# Mutating a nanobody against archaeal ribosomal protein L30

The starting design is a 112-residue nanobody (VHH) modelled against a mostly helical surface of the archaeal 50S ribosomal protein L30. All structures and binding effects described here are predicted by computation, and none has been measured.

Target sequence: MMIAIRVRGKVGLRKGIIDTFKMLRMERSHSAVLLPENPIYRGMIKKVKDYTVFGNINDETLKELLKKRLVRKDKAEVSDKLVDKVIKNLKEGKLLKDVEEIKPVIRLHPPRGGFRGKGIKKAFKQGGVLGFRESVDELVKKMM

Starting nanobody: EVQLVESGGGLVQAGGSLRLSCVASGITIKDTMLAWYRQPPGNERDWVATIFDEYTVYADSVKGRFTVSRDNAKNTLYLQMNSLEPEDTATYYCWDYLRKIWGQGTLVTVSS

Predicted structure:
Amino acid sequence: MMIAIRVRGKVGLRKGIIDTFKMLRMERSHSAVLLPENPIYRGMIKKVKDYTVFGNINDETLKELLKKRLVRKDKAEVSDKLVDKVIKNLKEGKLLKDVEEIKPVIRLHPPRGGFRGKGIKKAFKQGGVLGFRESVDELVKKMM
Amino acid sequence: EVQLVESGGGLVQAGGSLRLSCVASGITIKDTMLAWYRQPPGNERDWVATIFDEYTVYADSVKGRFTVSRDNAKNTLYLQMNSLEPEDTATYYCWDYLRKIWGQGTLVTVSS
Repeated sequence: MMIAIRVRGKVGLRKGIIDTFKMLRMERSHSAVLLPENPIYRGMIKKVKDYTVFGNINDETLKELLKKRLVRKDKAEVSDKLVDKVIKNLKEGKLLKDVEEIKPVIRLHPPRGGFRGKGIKKAFKQGGVLGFRESVDELVKKMM
Repeated sequence: EVQLVESGGGLVQAGGSLRLSCVASGITIKDTMLAWYRQPPGNERDWVATIFDEYTVYADSVKGRFTVSRDNAKNTLYLQMNSLEPEDTATYYCWDYLRKIWGQGTLVTVSS
């Protein structure tokens, strides 16, 4: 399962970047999106890669994330059964918006301990935080 | 102020081809995710295809027969429909995911 997290880029963004974030429902810093297996979402993440962290999230971290951050539209408590339904739908290639009971957005907190001196303007391969990494589980746990 | 206007529908024989257009005004289609939907008589709207930048996806029922494309200079989305079948009979709509607006639709009738 892939997740993307918006970590920078608030000022001076090109219209195409702003619009792409709107379509991803990532309009605020530390917004996250769980990505389906389809080329449209890969294309959108490619367009905003200089402002995001993205990579794999394991099943344990995904379940913990949804328990903490999933919000119902009616503001009632989020049950474990609803979390399991959402995970099932995501694994079938559906989006959060395809589950009618929930708000289709995930908001994270700034990471505990920050990015520990790593540049938020540099790619992960260059010693920064941006772009693809094989696992985002540690970062997600610091932000949930 | 933002409008999507479909055209190019009509009556065509099975096996034929037709090209639909969706002209956008008040937006630049280069920067948005657009889709074609269709509504067969007496049924709900069904997703047909989506385009974002150079990326496209198609419903299984139209894959290999339909091609979505766009002309950014003309601000126009196209749907090329080949090997049409009577089951393709529907009103075809374009959809803008960013602004959540529909066009008015254009009717396609495929006769046997």

Numbering runs sequentially along each chain, not by an antibody scheme. In the nanobody's CDR2, F52 lies against target M23, I40, G43, M44 and K47, while D53 forms a salt bridge with that lysine. Binder M33, T50, Y55 and V57 gather around target I40, and binder D31 meets target G16. In CDR3, L98 rests on target D19, K22 and M23, while R99 and K100 sit near like charges, target K15 and R25 respectively.

Each trial mutates the template, meaning the best design so far, and is compared with it.

## D31Y, M33A, V57A and K100R

What happens when D31Y, M33A, V57A and K100R alter all three loops at once?

The set is predicted to improve binding and becomes the template. In CDR1, Y31 spreads across target K15, G16 and D19, where aspartate reached only G16. The smaller A33 leaves target I40 and only grazes M23 and M44, while binder A57 keeps target I40 but loses P39. R100 remains near target R25.

Elsewhere, binder Y97 gains target M23, Y55 loses target I40, and R99 is no longer close to target K15. Smaller side chains may let the loops settle better, but no single mutation can take the credit.

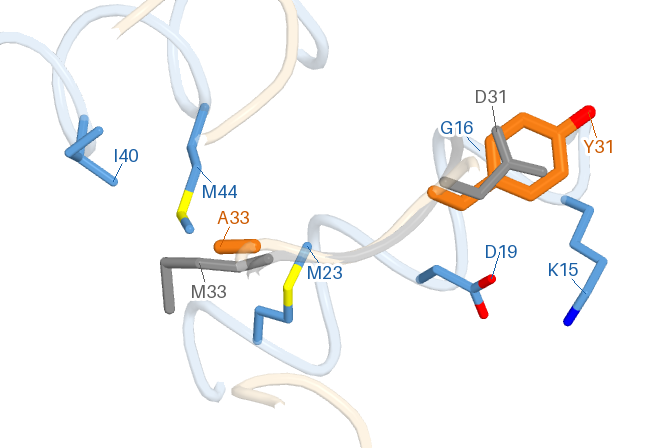
D31Y and M33A beside target K15, G16, D19, M23, I40 and M44, with old side chains gray, new ones orange and target residues blue. Throughout, dashed lines are the polar contacts of just the one model drawn; some don't hold up in repeat predictions, and the text doesn't count them.

## Y97M

How does Y97M, exchanging a CDR3 ring for a flexible chain, affect the design?

It is predicted to strengthen binding and is carried into the template. Tyrosine contacted target M23, whereas methionine reaches both M23 and M44. A pliable, nonpolar side chain plausibly fits these methionines better than a rigid ring. The gain comes even though binder Y55 loses target P39.

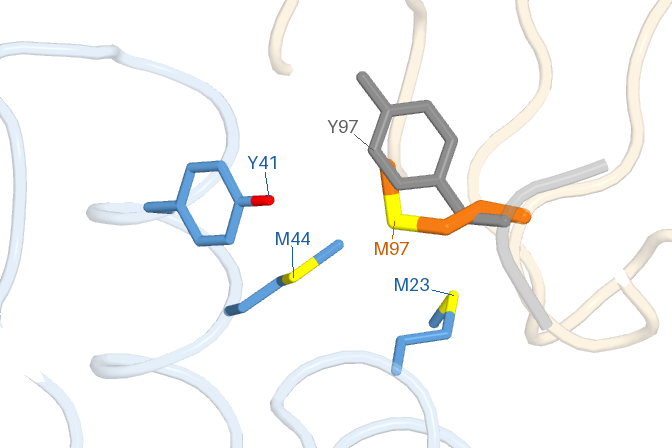
Y97M with target M23, Y41 and M44.

## L98M

What does methionine do next door, in L98M?

This mutation is predicted to weaken binding, so the template keeps leucine. M98 still meets target D19 and M23 but loses K22. Leucine's branched shape may be better at covering the nonpolar stem of that lysine.

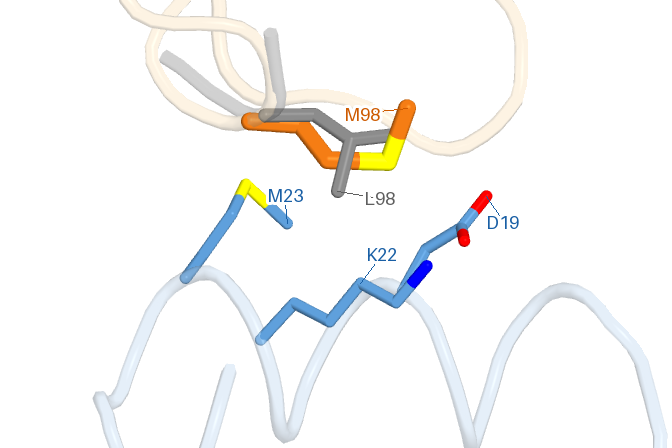
L98M with target D19, K22 and M23.

## T50M, I51Y, T56W and R100D

What comes of enlarging CDR2 with T50M, I51Y and T56W while reversing a charge with R100D?

The combination is predicted to impair binding severely and is dropped. The larger residues find no new partners: M50 stays on target I40, and Y51 and W56 remain marginal. D100 removes the like-charge pairing with target R25 but makes no stable contact.

Binder Y31 loses target K15 and D19, and A57 loses target I40, although D53 and Y55 add contact with target K47 and I40 respectively. Extra bulk may shift the loops, but this trial cannot separate the causes.

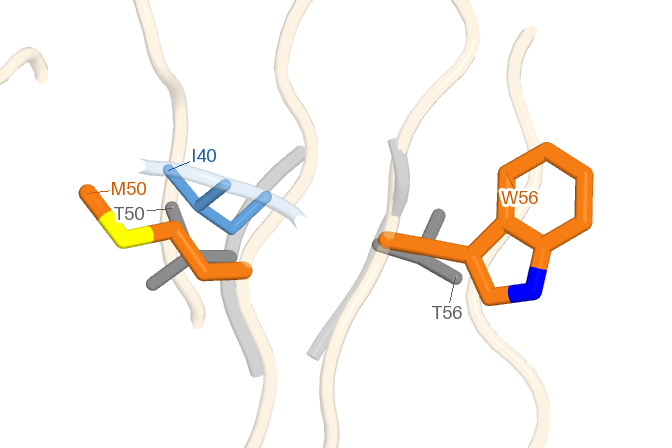
T50M and T56W with target I40.

## T50L

How does the design respond to T50L alone?

Leucine here is predicted to diminish binding sharply, and T50 stays. Either residue contacts target I40, but with leucine, binder A57 loses I40 and Y55 gains it. The same exchange accompanied T50M, suggesting that a longer side chain crowds this spot and changes how CDR2 sits. Losing threonine's hydroxyl could also matter.

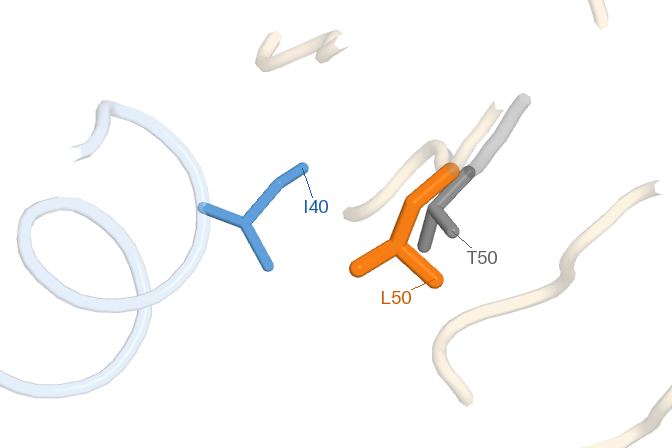
T50L beside target I40.

## Y31F

What follows when Y31F removes a hydroxyl from CDR1?

Predicted binding is essentially unchanged, and the template keeps tyrosine. Phenylalanine covers the same target residues, K15, G16 and D19, so the hydroxyl appears to add little.

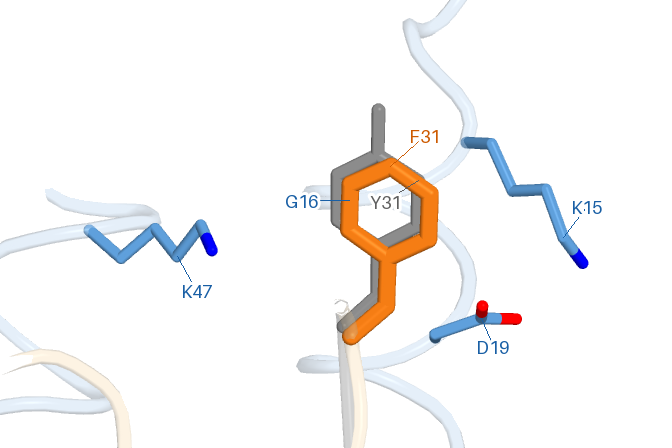
Y31F with target K15, G16, D19 and K47.

## Y31D, T32S, A33M and R100K

What if Y31D, A33M and R100K restore starting residues, alongside T32S?

Together they are predicted to weaken binding greatly, and none is kept. D31 touches target G16 and forms a salt bridge with K47, but it also puts a negative charge near target D19. S32, like threonine, only brushes target M23. M33 regains target I40, while binder M97 loses target M44.

K100 stays near target R25, R99 again approaches target K15, and Y55 regains target I40. Charge repulsion and crowding of M97 by M33 are both plausible, though neither is isolated.

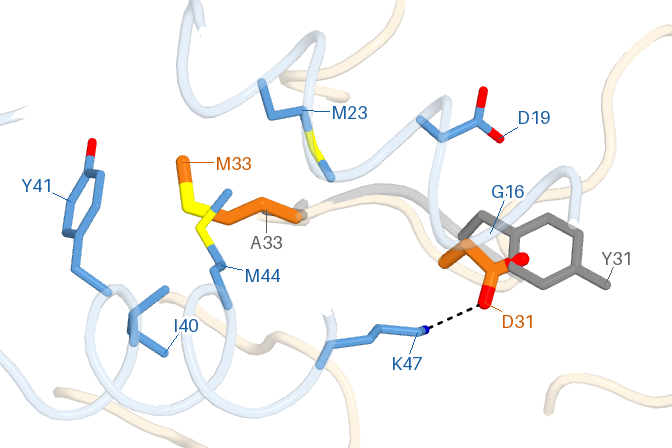
Y31D and A33M with target G16, D19, M23, I40, M44 and K47.

## Y31W, A33G, T50I and L98I

How do Y31W, A33G, T50I and L98I fare together?

They are predicted to impair binding heavily, leaving the template as it is. The variant cannot be placed reliably on the target, so its contacts offer no explanation. In the template, these positions face target residues from K15 to M23, as well as I40 and M44, so much of the interface is altered at once.

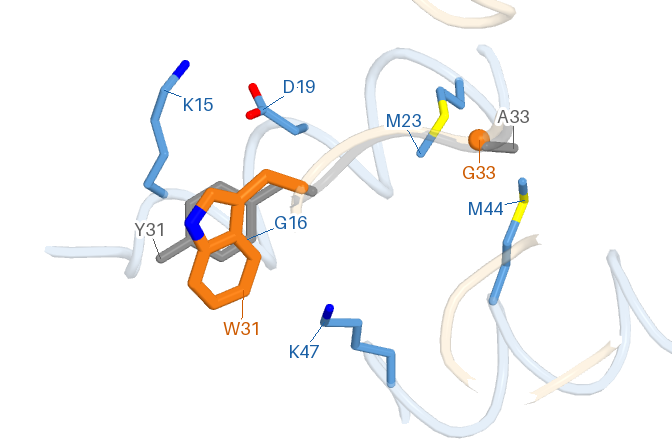
Y31W and A33G laid onto the template's pose, with target K15, G16, D19, M23, M44 and K47.

## I51L

Does moving a side-chain branch with I51L make a difference?

Binding is predicted to stay about level, and I51 is retained. Both isomers only skim target I40, which fits a CDR2 position with little direct role at the interface.

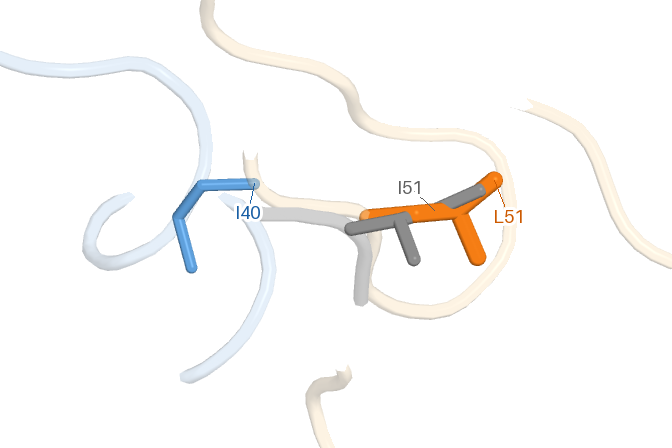
I51L near target I40.

## F52L

What is the effect of F52L, which replaces an aromatic CDR2 residue with an aliphatic one?

The mutation is predicted to diminish binding and is set aside. Leucine holds target I40 and M44 but no longer reaches M23, G43 or K47. Binder Y31 also loses target K15, and A57 loses target I40.

New contacts do not make up the difference: Y55 meets target P39, and R100 lies against target R25 and hydrogen-bonds to the backbone of target K22. The broad phenyl ring seems better able to span this helical surface.

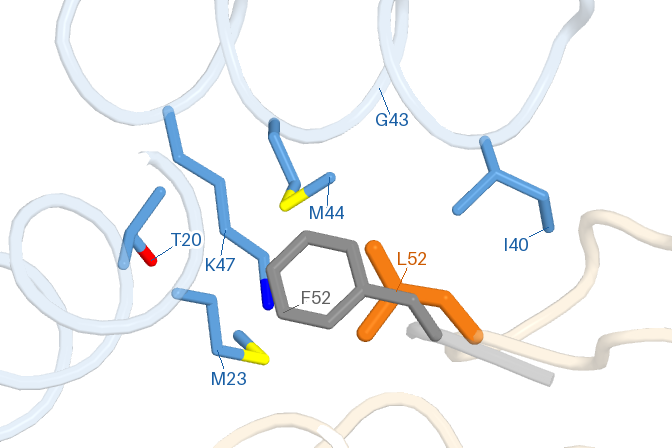
F52L with target T20, M23, I40, G43, M44 and K47.

## A33R, F52K, Y55R and R100Y

Where do A33R, F52K, Y55R and R100Y take the design?

This set is predicted to weaken binding drastically and is discarded. No trustworthy bound arrangement emerges, so any reason rests on chemistry alone. The mutations remove the F52 ring and bring positive charges toward nonpolar target M23, I40 and M44, in a site already bordered by lysines.

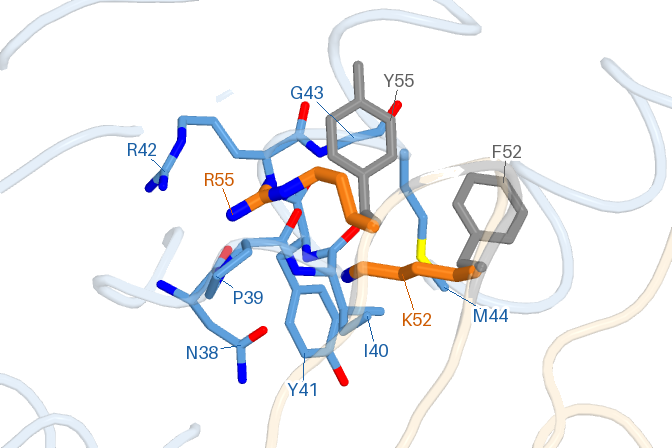
F52K and Y55R laid onto the template's pose, with target residues N38 through M44.

## Y31S

What happens when Y31S puts a small polar residue in CDR1?

The prediction is for little change in binding, and Y31 remains. Serine gives up target K15 and G16 but stays against D19 and hydrogen-bonds to it. That bond may offset the lost surface, so a ring appears unnecessary here.

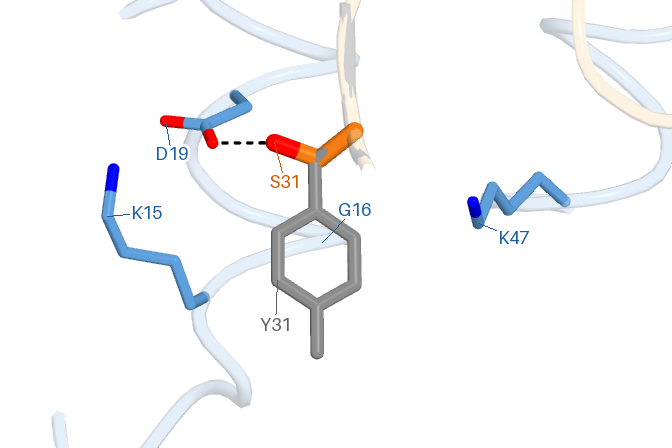
Y31S with target K15, G16, D19 and K47.

## Y55T

How does shortening a CDR2 side chain with Y55T play out?

It is predicted to leave binding much the same, so the template is unchanged. Tyrosine lies against target G43, whereas threonine meets target P39 and I40. One modest patch of contact apparently substitutes for another.

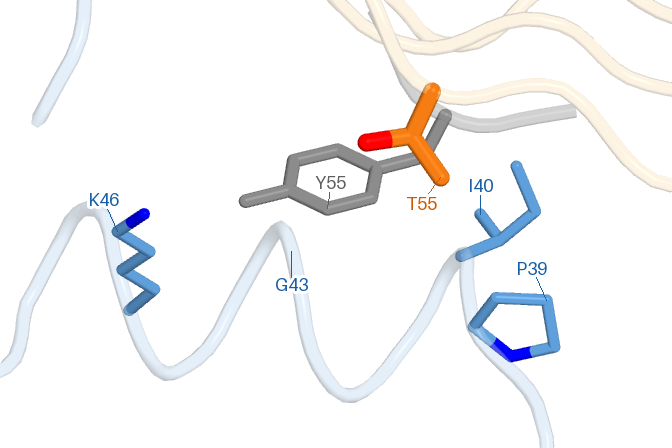
Y55T with target P39, I40, G43 and K46.

## T32W

What does T32W do by placing a large ring in CDR1?

It is predicted to impair binding strongly and is not adopted. Tryptophan, like threonine, hardly reaches target M23, and neighbouring Y31 loses target K15, G16 and D19. Binder Y55 gains target I40 and R100 gains a hydrogen bond to the backbone of target K22, without compensating. Since Y31S sheds some of the same contacts harmlessly, the cost may come from losing target D19 too, or from a wider distortion of CDR1.

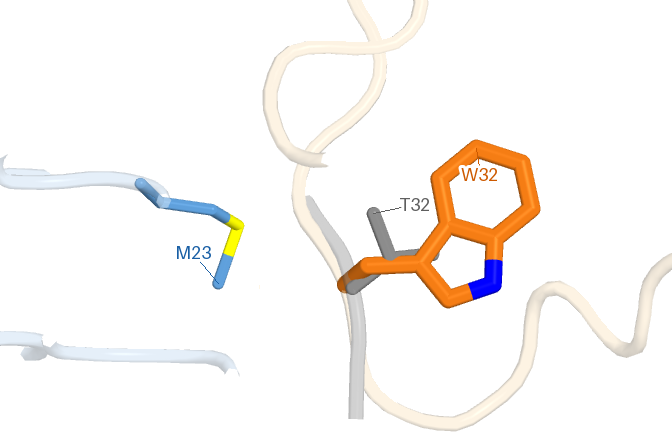
T32W near target M23.

## A33S, I51L, Y55N and L98N

What results from combining A33S, I51L, Y55N and L98N?

The group is predicted to diminish binding greatly, and the template stands. The variant's placement is too uncertain to read contacts from. I51L is neutral alone and position 55 tolerates threonine, so suspicion falls on the polar N98 and S33 near the target's methionines, though neither is tested separately.

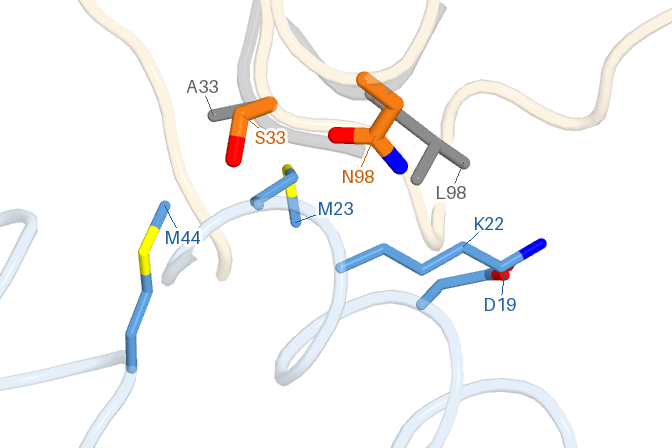
L98N and A33S laid onto the template's pose, with target D19, K22, M23 and M44.

## The resulting design

The best design is the template formed in the second trial, carrying D31Y, M33A, V57A, Y97M and K100R. Together these mutations are predicted to boost binding greatly over the start, and the interface is modelled with confidence.

Final sequence: EVQLVESGGGLVQAGGSLRLSCVASGITIKYTALAWYRQPPGNERDWVATIFDEYTAYADSVKGRFTVSRDNAKNTLYLQMNSLEPEDTATYYCWDMLRRIWGQGTLVTVSS

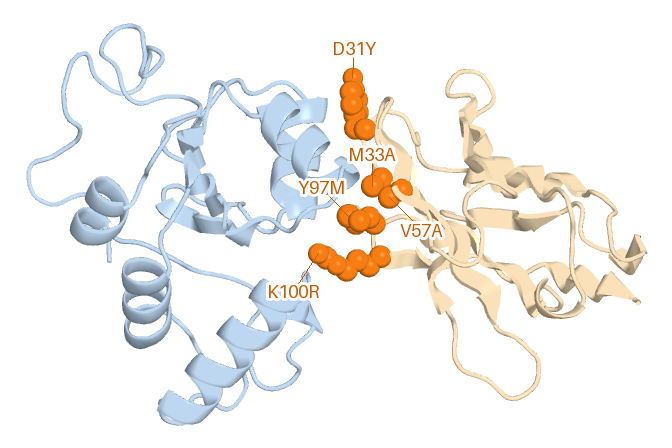
The whole final complex, with the target pale blue, the binder pale orange and side chains that differ from the start as orange spheres.

## What does this target want from a binder?

The predictions favor well-fitted nonpolar coverage of target M23, I40 and M44. On the binder, that means a broad aromatic ring at 52, flexible methionine at 97 and branched leucine at 98, with D53 pairing with target K47. Compact T50 is preferred beside target I40. Alanines at 33 and 57 suit the best design, although their individual contributions are unknown.

Binder position 31 accepts tyrosine, phenylalanine or serine, all of which contact target D19, and position 55 accepts tyrosine or threonine. The predictions argue against added bulk at 32 or 50. Less directly, because the evidence comes from combined mutations, they also disfavor an acidic residue near target D19 and positive or polar side chains facing the target's methionines.